The starting design was an antibody Fv set against a glutaredoxin family protein from an Actinomycetes bacterium.

Target sequence: MQSITVRLIGKPGCHLCDEANLVIEQVVKSFSNVVVEHRNLSEKTEWESEYGDKIPVIHIDDQEFAYWRVDAGALADELLSRGGLPEASESE

Starting design: VH: QVQLVESGGGLIQPGGSLRLSCAASGFTISSYYMSWVRQAPGKGLEWVSVIYLSGNTDYADSVKGRFTISRDNSKNTLYLQMNSLRAEDTAVYYCAREPPSGFYFLYWGQGTLVTVSS VL: QSALTQPPSASGSPGQSVTISCTGTSSDIGRNDLVSWYQQHPGKAPKLMIYEVSKRASGVPDRFSGSKSGNTASLTVSGLQAEDEADYYCSSVVSSDKLIVFGGGTKLTVL

Computed backbone of the complex, before any changes:
Amino acid sequence: MQSITVRLIGKPGCHLCDEANLVIEQVVKSFSNVVVEHRNLSEKTEWESEYGDKIPVIHIDDQEFAYWRVDAGALADELLSRGGLPEASESE
Amino acid sequence: QVQLVESGGGLIQPGGSLRLSCAASGFTISSYYMSWVRQAPGKGLEWVSVIYLSGNTDYADSVKGRFTISRDNSKNTLYLQMNSLRAEDTAVYYCAREPPSGFYFLYWGQGTLVTVSS
Amino acid sequence: QSALTQPPSASGSPGQSVTISCTGTSSDIGRNDLVSWYQQHPGKAPKLMIYEVSKRASGVPDRFSGSKSGNTASLTVSGLQAEDEADYYCSSVVSSDKLIVFGGGTKLTVL
């Protein structure tokens, strides 16, 4: 069984980073084999040069999936297509 | 069927206050980014304010400190509290919905007119 | 004052093509692909026609098309019809604050 990583590259004080994280957390809770990783833009010089004003950048297993905003349905569909394992539905 | 219905526009004197309402139906207002966009008579569109999923807000510089966007999730209603009104605030005010991952307004109300005149 | 520059008017005859420009900067149109176009008839709310530079909104005829080059986006209306006579607004996103800004509008007249 393979774990899928959803990475949010952002920075402190970024409103859209906070909004994107809310979407990611809600979607990822529906999967048993998906983890969320938060990274700071400043961790890599190449990220600062490539992503500067493009944050938040969302990767799935090191591949760019979205930036600035993320659609919950699109993220869920992509995770399913990559072998994401849905958790059993919960009521209430 | 998504619907947005604005109300609360009217004639007010400079320095006055007015609260606009936008009643939403066909969707849950707290699940979308909601904006106010205004249009002065015979002029173009101007973005005014947005409320995000988290409840965070942003404002155009021209209205900061005077206008407050808010929502009441139990009534599925968006509000714009406008204080210290000026003649240049005269406009039709539209409530508009952005999609979760896009930066465009697919759904608009029909607008409510605010006239600020002595 | 609009952040994006559009010509104040444009015109064409029925069946012809008209292109409306929308010029911004390297901080908005030149930085991202988040350009939209809205049609507005008198007394009506704006209607989304084009989003993300070139994507047509649902129900919009394929004679409406969008493109961009550098800091300038374009809306092309081909096969002009009388009902195309309206005001057209572009919008973009300023990359630094991620806020939507509009152009000043173009009045399209069908001759």

Residues are numbered sequentially along each chain, not by an antibody scheme. The heavy-chain loops met the target's helical E19 through Y52, L53 and S54, and its loop residue R69 through Y33, a salt bridge from E98, and S101 to F103. Light-chain residues clustered around the neighbouring target W68, while light-chain R31 paired with target D53. All structures and binding effects described here were predicted, and none was measured.

## Trial 1: CDR-H2

Heavy-chain N56G+T57N came out level with the starting design in the prediction. The old residues had only grazed target E19 and H15, and their replacements made no lasting contact, so little seemed at stake. The start remained the working design.

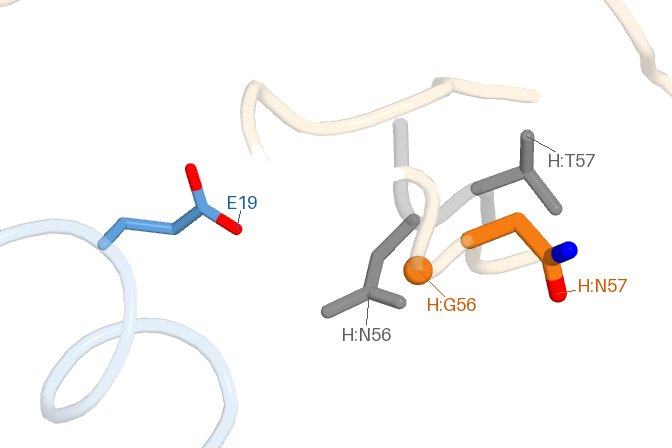
Heavy-chain N56G+T57N near target E19, with old side chains gray, new ones orange and target residues blue. In every panel, a dashed line is a polar contact in that particular model; only those that persist from model to model count as bonds in the text.

## Trial 2: CDR-H3 and CDR-L1

Heavy-chain F103V with light-chain N32R fell far behind in the prediction. F103 had lain against target W68 and R69, and N32 against W68. The variant could not be placed reliably; losing the ring or adding a long, charged side chain might each have contributed.

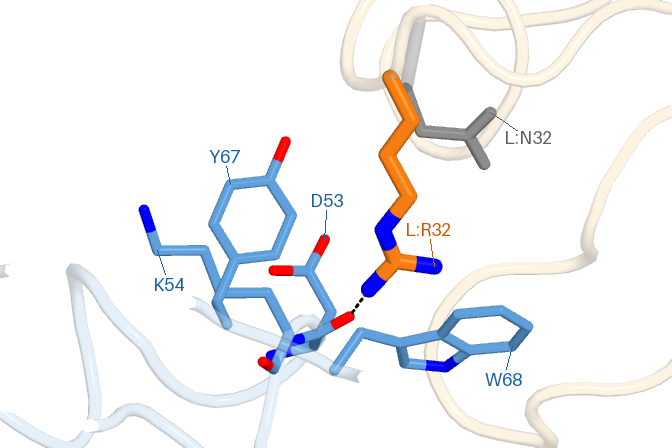
Light-chain N32R beside target D53, K54, Y67 and W68.

## Trial 3: CDR-H2 and CDR-H3

The prediction put heavy-chain S54K+F103Y behind. S54 had hydrogen-bonded to target E19, an arrangement a long lysine might not preserve despite its complementary charge. Tyrosine added a hydroxyl to the ring that had met W68 and R69. With no dependable pose, the cause stayed open.

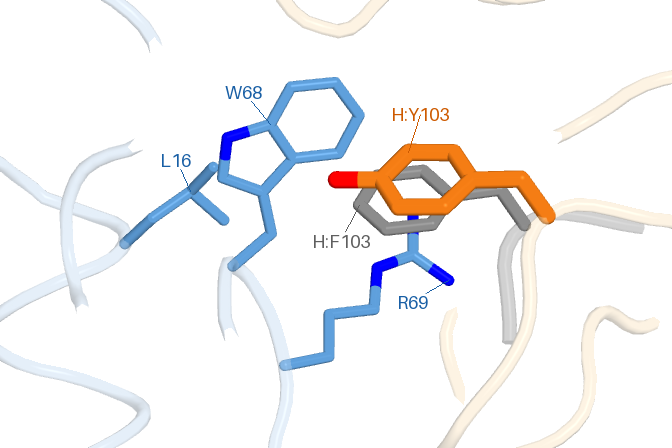
Heavy-chain F103Y beside target L16, W68 and R69.

## Trial 4: CDR-H3 and CDR-L3

Heavy-chain P99L with light-chain K98R came out behind in the prediction. P99 had only brushed target R69, whereas K98 had rested on L16 and W68 and hydrogen-bonded to the D53 backbone. The new pose was uncertain, leaving altered loop shape and arginine's broader tip as possible explanations.

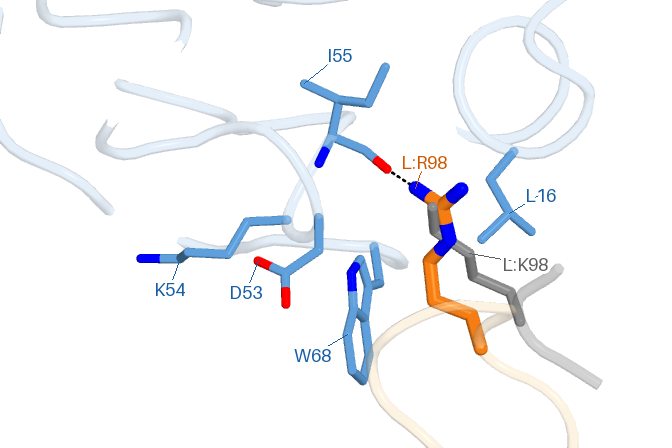
Light-chain K98R among target L16, D53, K54, I55 and W68.

## Trial 5: CDR-H2 and CDR-L1

Heavy-chain D58L with light-chain R31Y drew level in the prediction and was not kept. L58 settled against target H15, which the aspartate had hardly reached. Y31 traded the D53 salt bridge for contact with W68 and a hydrogen bond to the K54 backbone, while heavy-chain S101 lost target V70. Gains and losses may have cancelled.

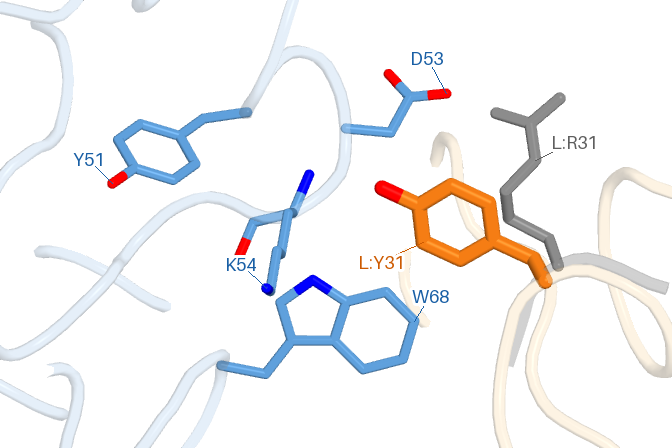
Light-chain R31Y near target Y51, D53, K54 and W68.

## Trial 6: CDR-H3

Heavy-chain P100L+S101A came out ahead in the prediction and became the working design. Like the proline, L100 made only glancing contacts, though these now included target V23. A101 kept the serine's contacts with V70 and D71 but not R69. Elsewhere, heavy-chain Y33 gained packing against target E19, and heavy-chain N56 a hydrogen bond to it, suggesting that the Fv had seated itself better.

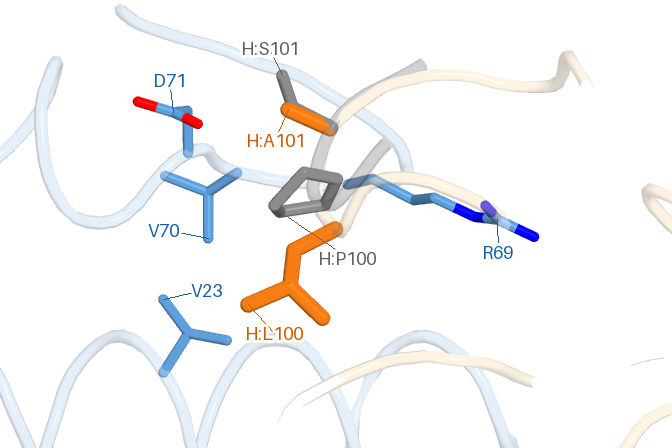
Heavy-chain P100L+S101A beside target V23, R69, V70 and D71.

## Trial 7: CDR-H2 and CDR-H3

With heavy-chain N56Y+E98A, the design dropped far behind in the prediction. N56 had been touching target H15 and hydrogen-bonding to E19, and E98 had paired with R69. No reliable pose emerged. Alanine cannot form that salt bridge, a plausible cost, although the bulky tyrosine might also have interfered.

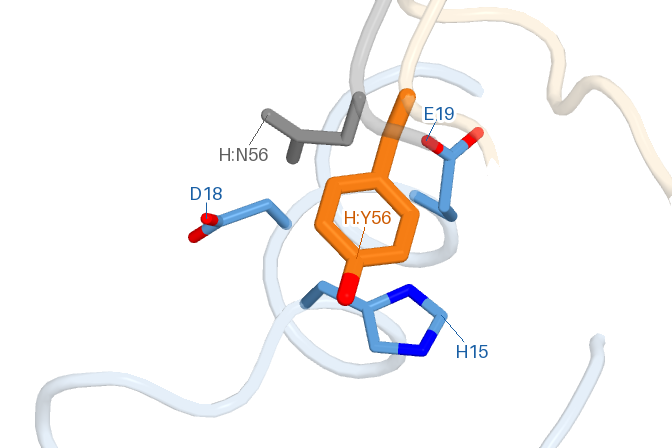
Heavy-chain N56Y near target H15, D18 and E19.

## Trial 8: CDR-H2 and CDR-L3

Heavy-chain Y52L with light-chain S95V finished behind in the prediction. Y52 had lain against target E19, and S95 against W68. Both swaps put branched, nonpolar side chains where hydroxyl-bearing ones had been, but the pose was too uncertain to show which mattered.

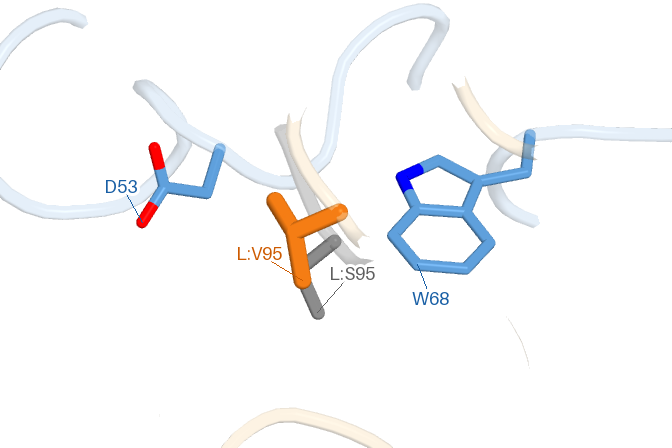
Light-chain S95V beside target D53 and W68.

## Trial 9: CDR-H3 and CDR-L1

The prediction placed heavy-chain P99H with light-chain L34F ahead, and both were carried forward. H99 retained the backbone hydrogen bond that P99 by then made to target R69, and added packing and a hydrogen bond at D71. F34 extended the leucine's W68 contact to Y67. A hydrogen-bond donor facing an aspartate and a ring facing aromatics plausibly outweighed losses elsewhere, including the heavy-chain G102 bond to R69.

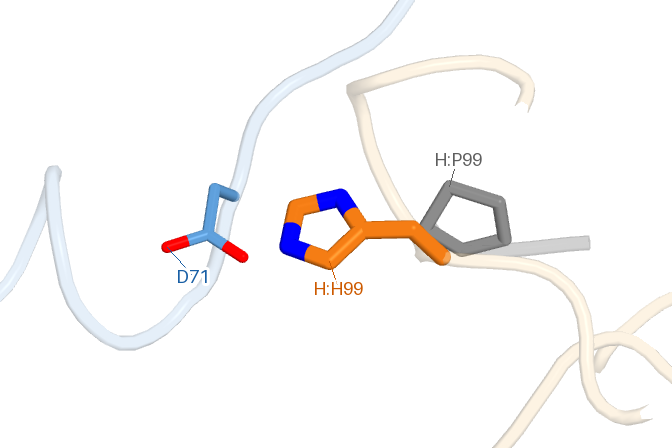
Heavy-chain P99H beside target D71.

## Trial 10: CDR-H2 and CDR-H3

Heavy-chain L53M+E98H landed far behind in the prediction, with no trustworthy pose. L53 had touched target L22 and bonded through its backbone to E19, roles methionine could in principle fill. Histidine, however, removed the negative charge facing R69. Both swaps at heavy-chain E98 thus accompanied large setbacks, though neither was tested alone.

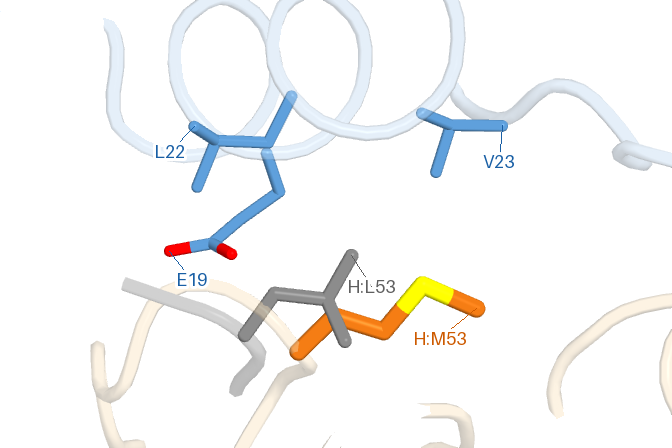
Heavy-chain L53M, laid onto the earlier design's pose, near target E19, L22 and V23.

## Trial 11: CDR-L1

Light-chain R31K+F34W left the prediction essentially unchanged and was set aside. K31 only skimmed target D53, where arginine had formed a salt bridge, and W34 covered Y67 and W68 as phenylalanine had. Heavy-chain N56 gained a hydrogen bond to target H15. The salt bridge appeared dispensable, and the larger ring found no new partner.

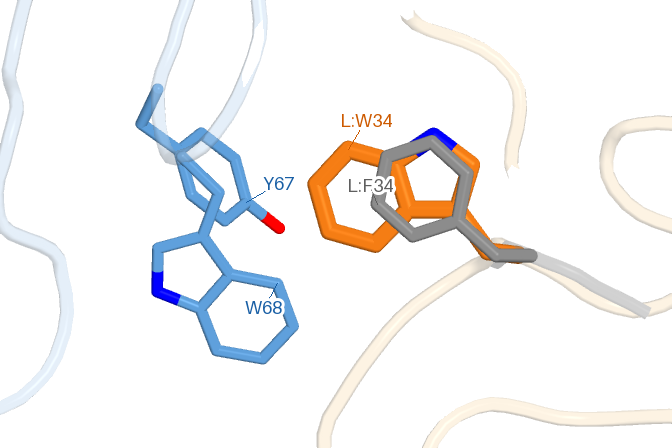
Light-chain F34W against target Y67 and W68.

## Trial 12: CDR-L1 and CDR-L3

Light-chain N32H+V93I moved ahead in the prediction, giving a new working design. H32 kept the asparagine's contact with target W68 and added packing and a hydrogen bond at Y67. The longer I93 rested on W68, which valine by then scarcely reached. Light-chain S95 slipped from W68, and heavy-chain N56 bonded to target H15. Closer coverage of the aromatic pair probably helped.

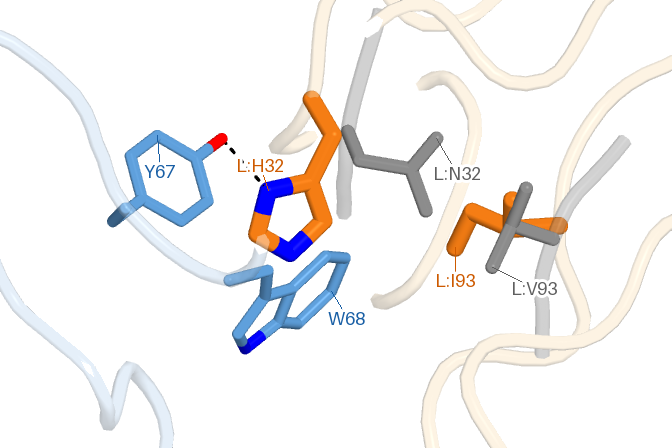
Light-chain N32H+V93I against target Y67 and W68.

## Trial 13: CDR-L1 and CDR-L3

Light-chain R31G+S95R+K98F came out ahead in the prediction, and all three swaps were kept. G31 gave up the salt bridge to target D53, but R95 hydrogen-bonded to the D53 backbone and lay along W68, which serine had only grazed. F98 took over the lysine's contacts with L16 and W68, a greasy patch that should suit an uncharged ring. Meanwhile, heavy-chain F103 lost target W68, and light-chain H32 lost target Y67.

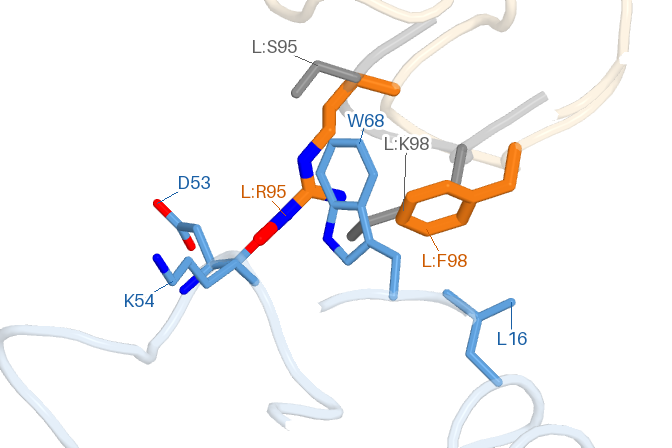
Light-chain S95R+K98F among target L16, D53, K54 and W68.

## Trial 14: CDR-H2

Heavy-chain Y52E+S54A slipped behind in the prediction. E52 touched and hydrogen-bonded to target H15, but brought a negative charge close to E19, where the tyrosine had rested. A54 kept the backbone bond to E19 and lost the side-chain one. These costs apparently exceeded the gains, which included a heavy-chain Y33 hydrogen bond to target E19 and a light-chain R95 salt bridge to target D53.

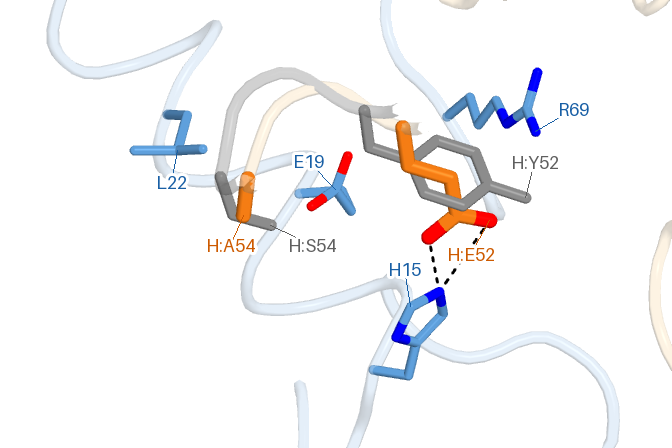
Heavy-chain Y52E+S54A near target H15, E19, L22 and R69.

## Trial 15: CDR-H2 and CDR-L1

Heavy-chain Y52Q with light-chain H32W ended far behind in the prediction and could not be placed with confidence. Glutamine removed the ring against target E19 without adding charge, so repulsion could not explain every setback involving position 52. Tryptophan may also have been too large for the histidine's place beside target W68.

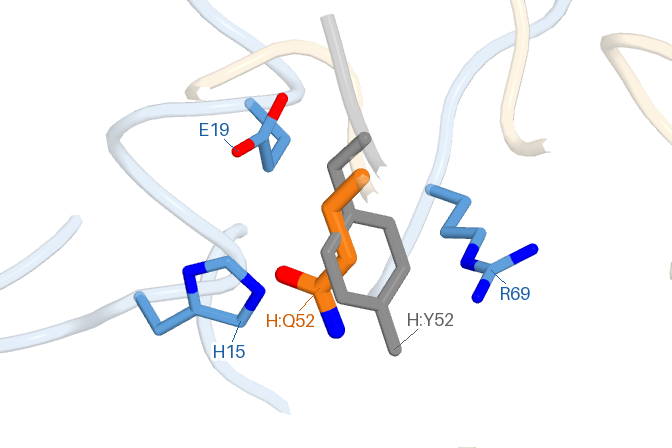
Heavy-chain Y52Q, laid onto the earlier design's pose, near target H15, E19 and R69.

## Trial 16: CDR-H3 and CDR-L3

Heavy-chain L100P with light-chain R95S+F98K came out far behind in the prediction. These reversions removed the packing L100 had developed against target V23, the R95 bond to the D53 backbone and most of that position's contact with W68. K98 still touched target L16 and W68, but heavy-chain L53 lost L22. Restored contacts from heavy-chain F103 to W68 and light-chain H32 to Y67 did not compensate, supporting the joint value of the three replaced residues.

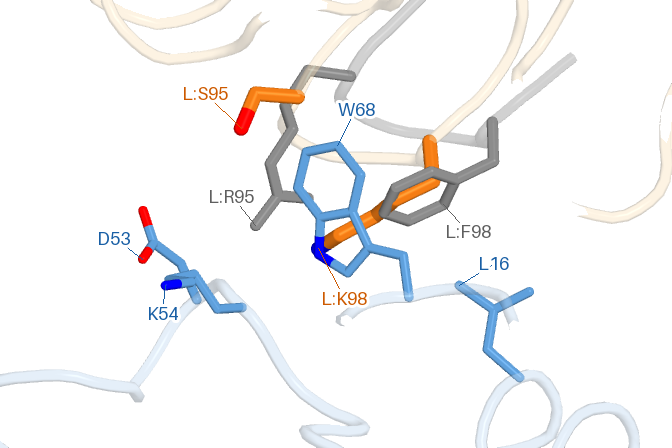
Light-chain R95S+F98K among target L16, D53, K54 and W68.

## The final design and its target

The best design was that of trial 13, carrying heavy-chain P99H+P100L+S101A and light-chain R31G+N32H+L34F+V93I+S95R+K98F. It came out far ahead of the start in the prediction, with moderate confidence in its interface.

Final design: VH: QVQLVESGGGLIQPGGSLRLSCAASGFTISSYYMSWVRQAPGKGLEWVSVIYLSGNTDYADSVKGRFTISRDNSKNTLYLQMNSLRAEDTAVYYCAREHLAGFYFLYWGQGTLVTVSS VL: QSALTQPPSASGSPGQSVTISCTGTSSDIGGHDFVSWYQQHPGKAPKLMIYEVSKRASGVPDRFSGSKSGNTASLTVSGLQAEDEADYYCSSIVRSDFLIVFGGGTKLTVL

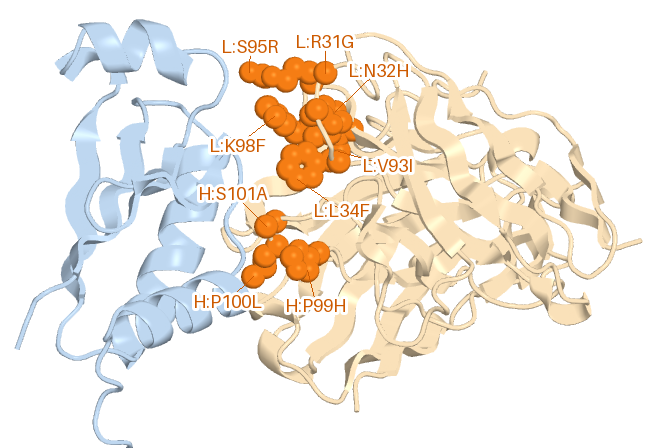
The final complex, with the target pale blue, the binder pale orange and side chains that differ from the start as orange spheres.

Because swaps came in groups, preferences at individual positions remained inferences. Around target W68, the predictions favored rings and nonpolar side chains: light-chain H32, F34, I93 and F98, the last also covering L16, with R95 reaching the D53 backbone. Along the target's R69 to D71 loop, they favored an acid at heavy-chain 98 and phenylalanine at 103 for R69, a hydrogen-bond donor at 99 for D71, and a small residue at 101. At the target's E19, they favored heavy-chain Y52 and the hydrogen-bonding S54, with leucines at heavy-chain 53 and 100 meeting nearby L22 and V23.

The salt bridge from light-chain 31 appeared expendable. The predictions argued against removing the acid opposite target R69, placing one beside target E19, replacing heavy-chain Y52 or F103, or putting arginine or tryptophan at light-chain 32.